Designing an antibody Fv against an HTH arsR-type domain-containing protein

The target is an HTH arsR-type domain-containing protein: MNMVFKALSDPTRREILRLLRERDMTAGEIAARFNLAKPTLSGHFAVLREADLIQSDKLGTTITYRLNLSVLEEAMCLFLDHFGLALEPRPRKAKPKDAQS

The starting Fv, with heavy (H:) and light (L:) chains each numbered sequentially, is: VH: EVKLVESGGGLGQPGGSLRLSCATSGFNFFFIYMNWARQPPGKALEWLGFIRSFLRGGTTEYSASVKGRFTISRDNSQGILYLQMNTLRAEDSATYYCARLFRYGGGYWGQGTSVTVSS VL: DVLMTQTPLSLPVSLGDQASISCRFSQSSLRSNGNNYLEWYLQKSGQSPKLLIYKISNRASGVPDRFSGSGSGTDFTLKISRVEAEDLGVYYCFQNYPPPFTFGGGTKLEIK

Structure prediction before any mutation:
Amino acid sequence: MNMVFKALSDPTRREILRLLRERDMTAGEIAARFNLAKPTLSGHFAVLREADLIQSDKLGTTITYRLNLSVLEEAMCLFLDHFGLALEPRPRKAKPKDAQS
Amino acid sequence: EVKLVESGGGLGQPGGSLRLSCATSGFNFFFIYMNWARQPPGKALEWLGFIRSFLRGGTTEYSASVKGRFTISRDNSQGILYLQMNTLRAEDSATYYCARLFRYGGGYWGQGTSVTVSS
Amino acid sequence: DVLMTQTPLSLPVSLGDQASISCRFSQSSLRSNGNNYLEWYLQKSGQSPKLLIYKISNRASGVPDRFSGSGSGTDFTLKISRVEAEDLGVYYCFQNYPPPFTFGGGTKLEIK
């Protein structure tokens, strides 16, 4: 759990996760959305992978990232349980595209 | 604090149906996956399926043993998980559990409800 | 489908003994991606399963340190350094990712 919250503490990593909520993306597609040095961005991917918030698939020279949304959901549920906090769902349209678990 | 309470078990007939319920409390039910499992008398535990969170559209997956016969659903406003068991068979006789199965610990199981399908 | 073979099926012990339980995955359908979501459960007679170990080696809250999990690849082990009477029951390994999820066949830990 600590690794998940550490990963979420950075605004760039939160934006990467938001982008992946919409669809799977290659490393290049993600990089095109940020004005960051290549080693810095690779460091963000490493932190997200270590927390299991993303997973990668390599096909040839291409790396594609997917969001592990269920890892985030579990971490948030345990966090809210710790403080006895309850959430209620708000009405929202479902996204047309599913993220992989 | 986390509670999972199954109900609706009992005697069924082959080819018949039963509906099990799991009342939940003490956690943010709508936010996570929920699971059903069973255990025939004197045998190993068997996972049956799960239903995804509200954010994942509440989609389901099933083990091969029950796919097409059993349906998992959820009522997020009331915090209730359901198992609709159709086309019952004698081999469906078991104790049925609802479970929260987290990968990072914090998993919880109910006490179970017994289903007996007469031959 | 992923098959898991759990050995032994029955493990008679004396109190104070070390116990070792093995779980082995089928290789044909298993994708061992980076993280292994292998768990161990204890089910005492007449009770529901209780989580002991998650993610191979992490003890669940309240689980004594005499329980330890280890392994990699397709082979995993639960060890109990000194068995106590409260440890008796049936142990299950469980694969908690990817779906479909799978339990091992169980190991009954019992007094000799």

Every structure and binding outcome described here is a computed prediction, and none comes from a laboratory measurement.

1. The substitutions H:N28->E, H:S53->F and L:Y97->R together rank far worse than the starting design. In the starting complex, H:N28 hydrogen-bonds to the backbone of target loop residues L85 and L87, H:S53 hydrogen-bonds to target E73, and L:Y97 rests against target S101. The variant cannot be placed on the target with confidence, so its new contacts are unknown and no single substitution can be blamed.

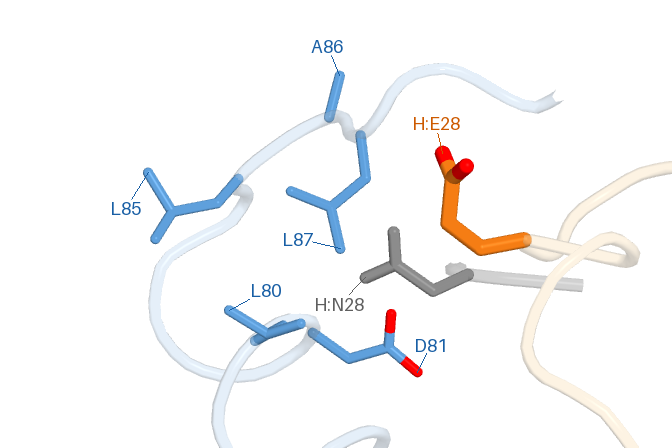
H:N28->E is shown near target L85, A86 and L87, with the old side chain in gray, the new one in orange and target residues in blue. In every panel, a dashed line is a polar contact in that particular model; the discussion ignores those that don't recur across predictions.

2. On its own, H:S53->Y ranks lower than the starting design. The serine, in CDR-H2, offers a small hydroxyl group to the carboxylate of E73 on a target helix. Tyrosine also has a hydroxyl, but carries it at the end of a long, rigid ring. No reliable pose emerges, so it is only an inference that the larger side chain cannot reproduce this close hydrogen bond.

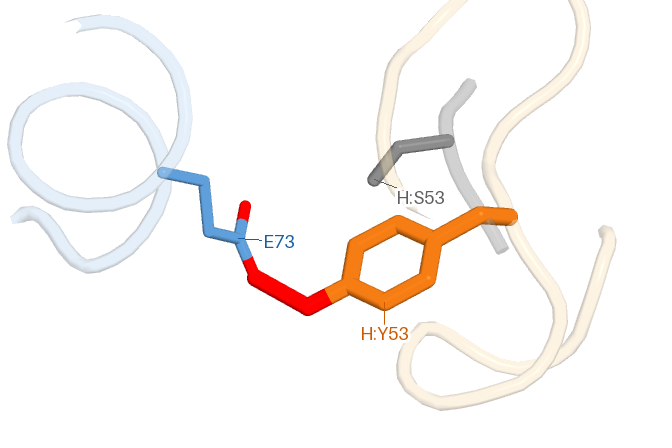
H:S53->Y is shown with target E73.

3. Combining H:S53->D, H:R56->K and H:G106->Y gives a poorer predicted binder than the start. Aspartate replaces the hydrogen bond to target E73 with a negative charge beside that glutamate, a likely source of repulsion. H:K56 still touches target L69 but lacks the arginine's contacts with A99 and S101. H:Y106 packs against target L78, which glycine only grazed, and H:F31 gains target L80 and L87 while H:F27 loses C77. The charge clash is a plausible cause, though it is not tested alone.

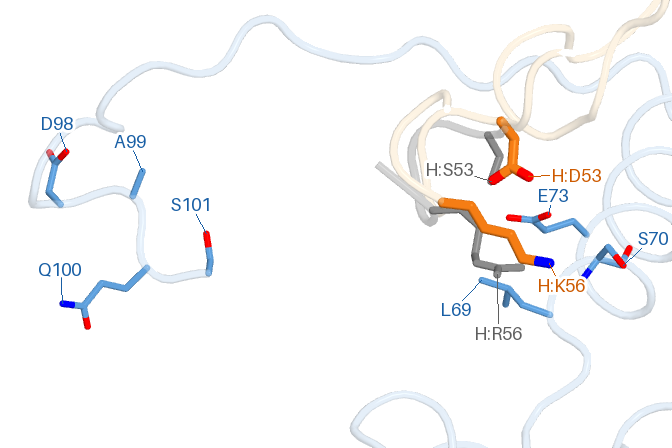
H:R56->K and H:S53->D are shown with target L69, E73, A99 and S101.

4. With H:F27->L, H:S53->K and H:R100->H, the design scores far below the start. The original residues supply an aromatic ring against target C77, the hydrogen bond to E73 and a salt bridge with D81, respectively. Histidine is shorter than arginine and mostly neutral, so it would be expected to pair less well with an aspartate. Lysine might seem a good partner for target E73, but it does not rescue this combination. The pose is too uncertain to show what any of the new side chains do.

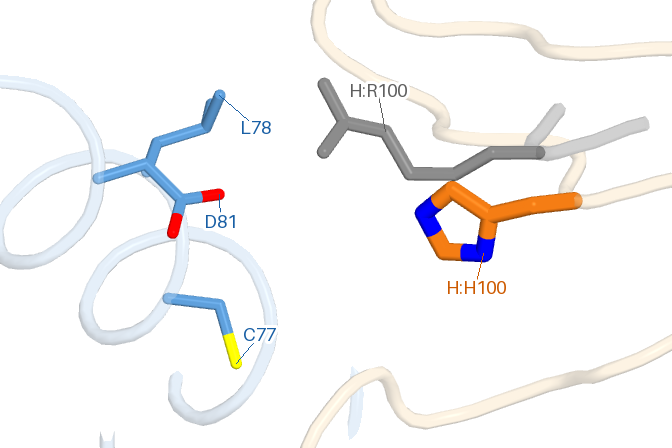
H:R100->H is shown beside target C77, L78 and D81.

5. A design carrying H:F31->I, H:F102->L and H:Y104->F ranks higher than the start and becomes the best design so far. H:I31 lies against target C77, where the phenylalanine touched E73 and M76. In CDR-H3, H:L102 keeps target E74 and L78 but gives up C77, and H:F104 meets V71 and E74, where tyrosine met M1. H:I32 and H:Y33 also settle against target E74, the latter with a hydrogen bond, although some packing is lost earlier in CDR-H1. The smaller side chains may let the loops fit more closely around this helix, but the credit belongs to the set.

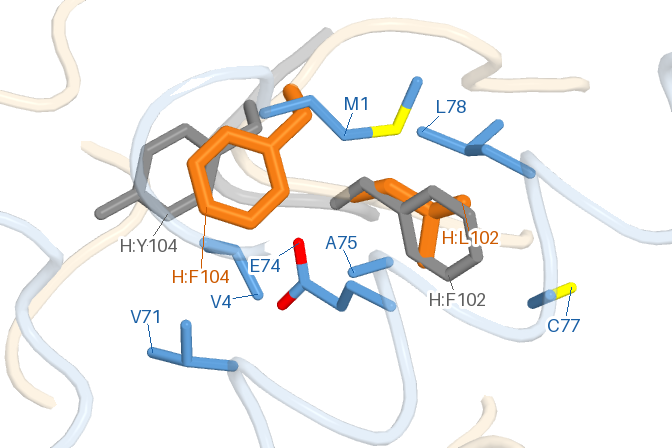
H:Y104->F and H:F102->L are shown among target M1, V71, E74, C77 and L78.

6. Next come H:G26->Q, H:I32->G and L:R31->Q, which rank far lower than the best design so far. H:I32 spans target E73, E74 and C77, whereas glycine offers only a backbone hydrogen bond to E73. L:R31 forms a salt bridge with target D52 and a hydrogen bond to Q55, and the neutral glutamine hardly reaches either. H:Q26 finds no lasting partner where glycine brushed target D81. Removing nonpolar packing and a charge pair at once probably outweighs the contacts gained elsewhere in CDR-H1.

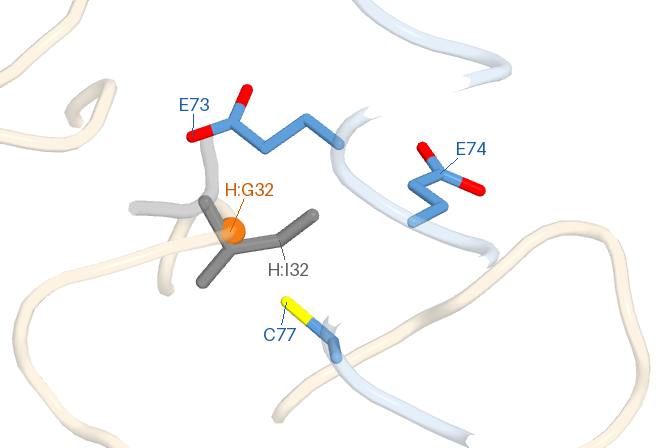
H:I32->G is shown against target E73, E74 and C77.

7. The combination of H:F30->W, H:R103->N and L:N33->W is a far poorer predicted binder than the best design so far. H:W30 retains target L87 and P89 and adds a hydrogen bond to the L87 backbone. H:N103, however, loses the arginine's hydrogen bond to target S70 and its salt bridge with E74. L:W33 trades hydrogen bonds to the backbone of target R49 and E50 for a patch that includes Q55, S56 and Y65. The pose shifts, and L:R31 parts from target D52. The broad new tryptophan contact appears not to make up for the lost polar pairings.

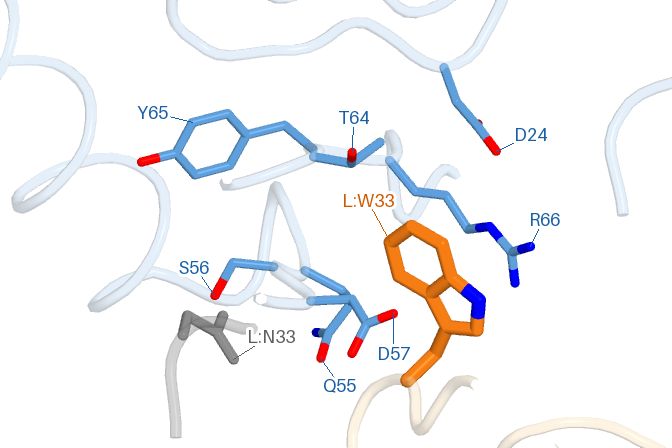
L:N33->W is shown near target Q55, S56, D57 and Y65, with the old binder laid onto the new pose.

8. The single substitution H:N28->H scores below the best design so far. Histidine keeps the hydrogen bonds to the backbone of target L85 and L87, adds another to A86, and extends its packing to L80 and A86. The local contacts therefore do not explain the result. Across the interface, L:R31 loses its packing with target D52 and its hydrogen bond to Q55, and L:N33 loses its bond to E50. The ring may be accommodated at the light chain's expense, which is a reason to inspect the whole interface after any substitution.

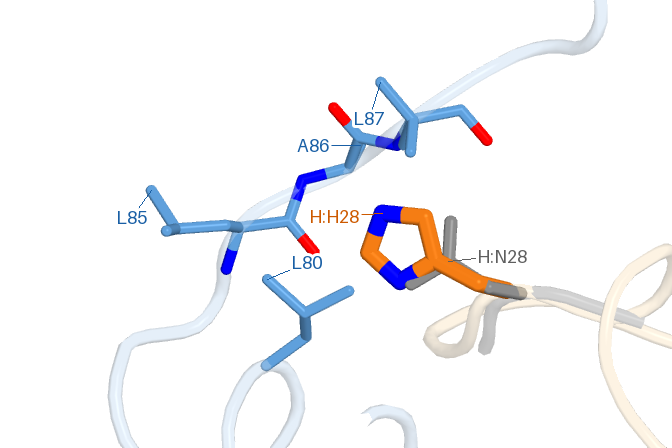
H:N28->H is shown with target L80, L85, A86 and L87.

9. Together, H:N28->P, H:F30->E and H:R103->K rank far worse than the best design so far. Proline touches target C77, L80 and L87 but has no hydrogen-bond donor for the loop backbone. H:E30 makes no stable contact where phenylalanine lay against target L87 and P89, a nonpolar surface ill suited to a carboxylate. H:K103 keeps its packing and backbone hydrogen bond with target E74, but not the salt bridge or the bond to S70. Any of these losses could contribute.

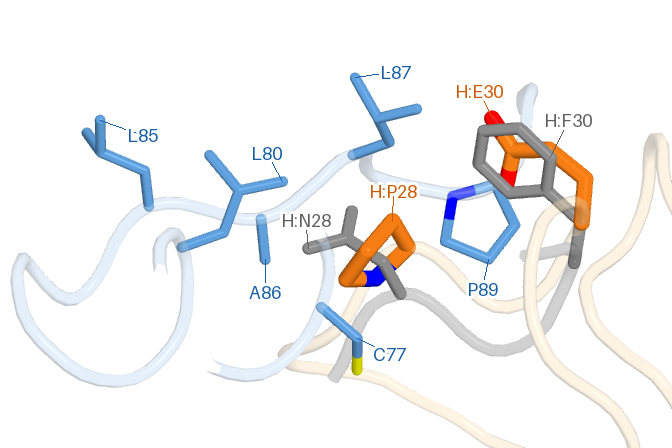
H:N28->P and H:F30->E are shown near target C77, L80, L87 and P89.

10. The design with H:N28->Y, H:L55->I and H:R103->K ranks lower than the best design so far. H:Y28 lies against target L80, L85 and L87 without the asparagine's hydrogen bonds. H:I55 leaves target E73 and only skims R21, and L:N33 again loses its bond to target E50. This time H:K103 preserves all of the arginine's contacts with target S70 and E74. Lysine can evidently fill that role in some settings, which makes the other substitutions the likelier causes here.

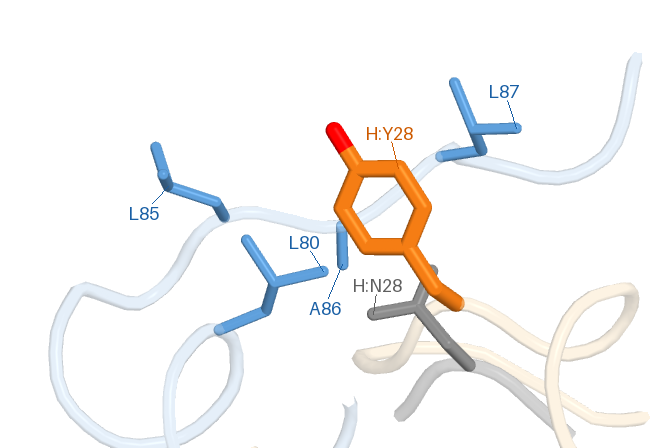
H:N28->Y is shown beside target L80, L85, A86 and L87.

11. Made alone, H:R56->N yields a better predicted binder, and it is carried forward into the best design so far. Both side chains at this CDR-H2 position rest on target L69. Elsewhere, H:L55 loses its packing with target E73 and H:R100 its packing with C77, so the contacts do not account for the gain. They do suggest that a long, positively charged side chain is unnecessary for covering target L69.

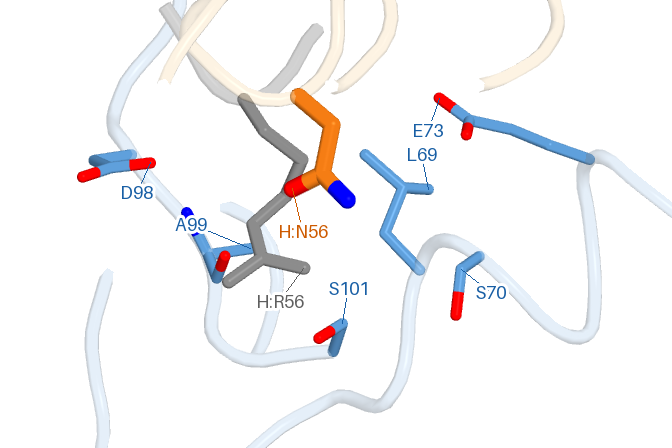
H:R56->N is shown with target L69, S70 and E73.

12. Introducing H:Y33->I, H:N56->Y and H:G106->R gives a variant that scores far below the best design so far. H:I33 still touches target S70 but loses the tyrosine's packing and hydrogen bond with E74. H:I32 also leaves target E74, and the salt bridge between L:R31 and target D52 breaks. Meanwhile H:Y56 spreads from target L69 onto S70 and E73, and H:R106 packs against L78, which glycine scarcely reached. The specific contacts with target E74 and D52 seem to be worth more than the added surface, although the substitutions are not separated.

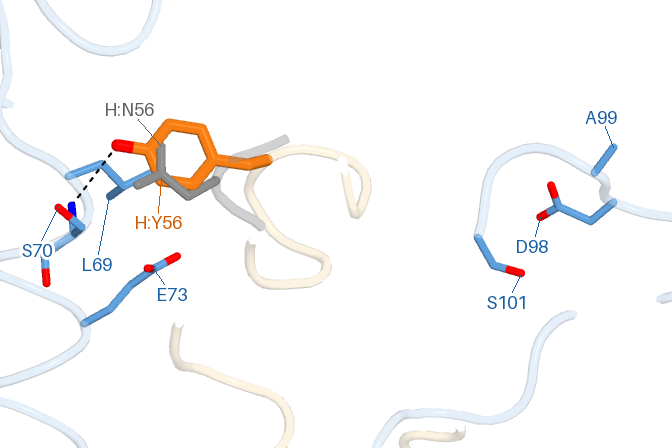
H:N56->Y is shown near target L69, S70 and E73.

13. With H:N56->E, the design ranks about level with the best design so far, and asparagine stays. Glutamate keeps the contact with target L69 and also packs against E73, as H:L55 now does again. This brings like charges close together, so added packing and repulsion may roughly cancel. An acid near target E73 is thus tolerated at this position.

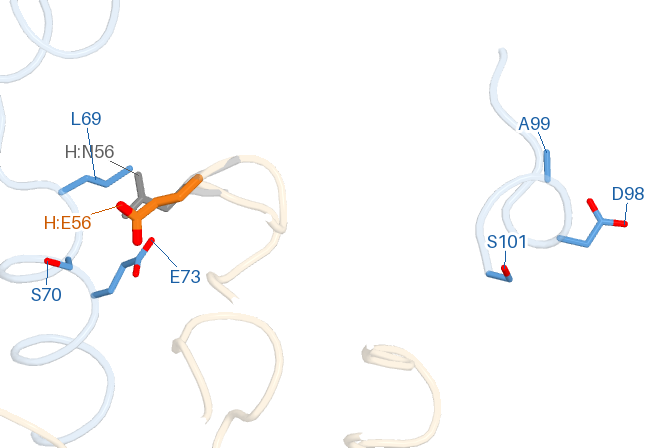
H:N56->E is shown beside target L69, S70 and E73.

14. In CDR-L3, L:Y97->I leaves the ranking essentially unchanged and is not kept. In the best design so far, the tyrosine only brushes target S70 and E74, and isoleucine has no persistent contact. A side chain this peripheral probably has little to lose.

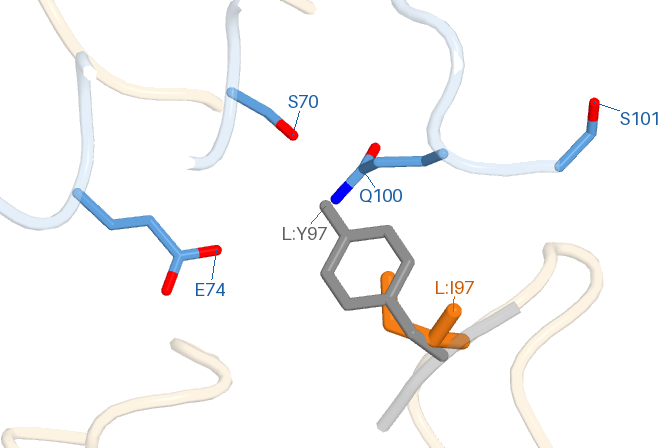
L:Y97->I is shown with target S70, E74, Q100 and S101.

15. The CDR-L1 substitution L:N35->W scores about the same as the best design so far, which retains its asparagine. That residue makes only glancing contact with target E50, and tryptophan finds no steady partner. A large aromatic ring would be expected to help only if it has a surface to lie against.

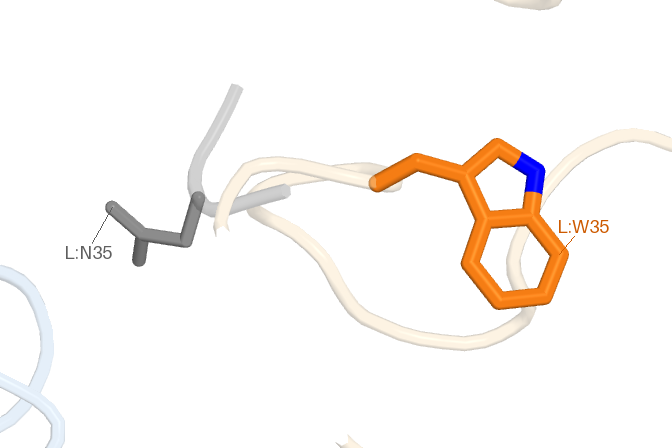
L:N35->W is shown with the old binder laid onto the new pose and no target residue near enough to draw.

16. The reversion H:L102->F ranks on a par with the best design so far, so leucine remains. Both residues cover target E74 and L78. Phenylalanine also regains target C77, while H:I32 loses its contact with E74. Either hydrophobic side chain appears to serve, which hints that the gain in step 5 owes more to its other substitutions, though the background has since changed.

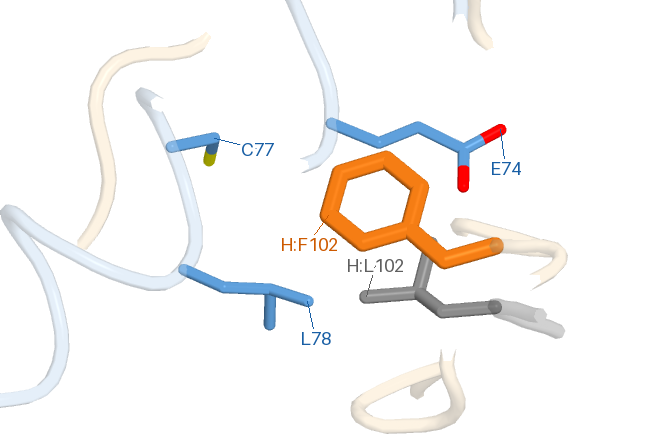
H:L102->F is shown against target E74, C77 and L78.

17. The set H:N28->T, L:N33->G and L:Y97->S ranks better than the best design so far, and all three are kept. Threonine preserves the packing and backbone-directed hydrogen bond at target L87, gives up L85 and A86, and gains L80. Its hydroxyl and methyl groups plausibly suit a site where exposed backbone lies among leucines. L:N33 has no stable contact by this stage, and glycine just grazes target R49 and E50. L:S97 lacks even the tyrosine's faint touch on target S70 and E74. Threonine makes the most visible change, but its share of the gain is not isolated.

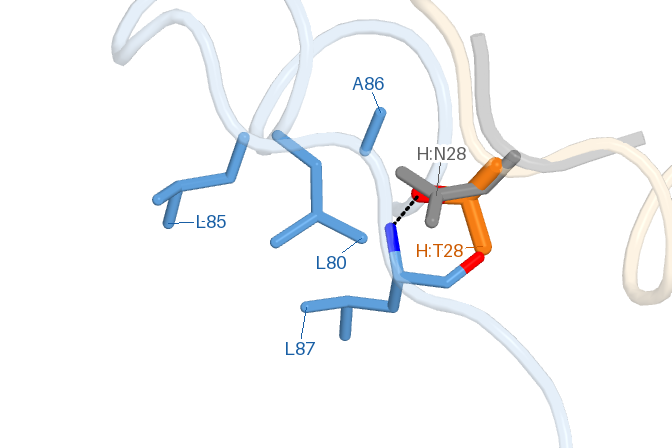
H:N28->T is shown with target L80, L85, A86 and L87.

The design from step 17 is the best overall. It ranks far higher than the start, and its interface is predicted with confidence. It carries H:N28->T, H:F31->I, H:R56->N, H:F102->L, H:Y104->F, L:N33->G and L:Y97->S.

Its sequence is: VH: EVKLVESGGGLGQPGGSLRLSCATSGFTFFIIYMNWARQPPGKALEWLGFIRSFLNGGTTEYSASVKGRFTISRDNSQGILYLQMNTLRAEDSATYYCARLLRFGGGYWGQGTSVTVSS VL: DVLMTQTPLSLPVSLGDQASISCRFSQSSLRSGGNNYLEWYLQKSGQSPKLLIYKISNRASGVPDRFSGSGSGTDFTLKISRVEAEDLGVYYCFQNSPPPFTFGGGTKLEIK

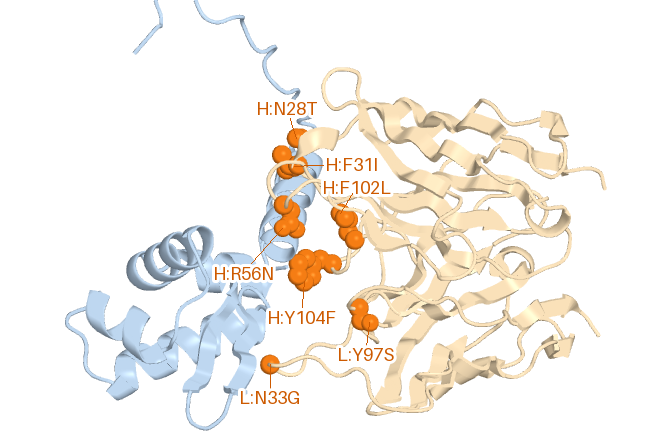
The whole final complex is shown with the target in pale blue, the binder in pale orange and the side chains that differ from the start as orange spheres.

Against this target, the predictions favor a binder that gives polar partners to the acidic residues on the helical stretch from L69 to D81. These are a small hydroxyl at H:S53 for target E73, a hydrogen-bonding ring at H:Y33 and a positive charge at H:R103 for target E74, and another positive charge at H:R100 for target D81. The light chain does the same for target D52 through L:R31 and L:Y37. Around these pairings, the favored side chains are hydrophobic: H:I31 and H:I32 over target C77, leucine or phenylalanine at H:102 over target L78, and H:F104 against target M1, V4 and V71.

At the target loop around L87, the favored design pairs a compact hydrogen-bonding residue, H:T28, with the aromatic H:F30. Beside target L69, asparagine at H:56 is preferred to arginine, and glutamate does about as well as asparagine. L:35 and L:97 tolerate the single substitutions tried there.

The predictions argue most directly against tyrosine at H:53 and histidine at H:28. From combined substitutions, and so with less certainty, they also argue against other bulky or charged residues at those positions, stripping away the nonpolar side chains at H:30 and H:32, and giving up salt bridges to target D52, E74 or D81, even where a larger side chain adds contact elsewhere.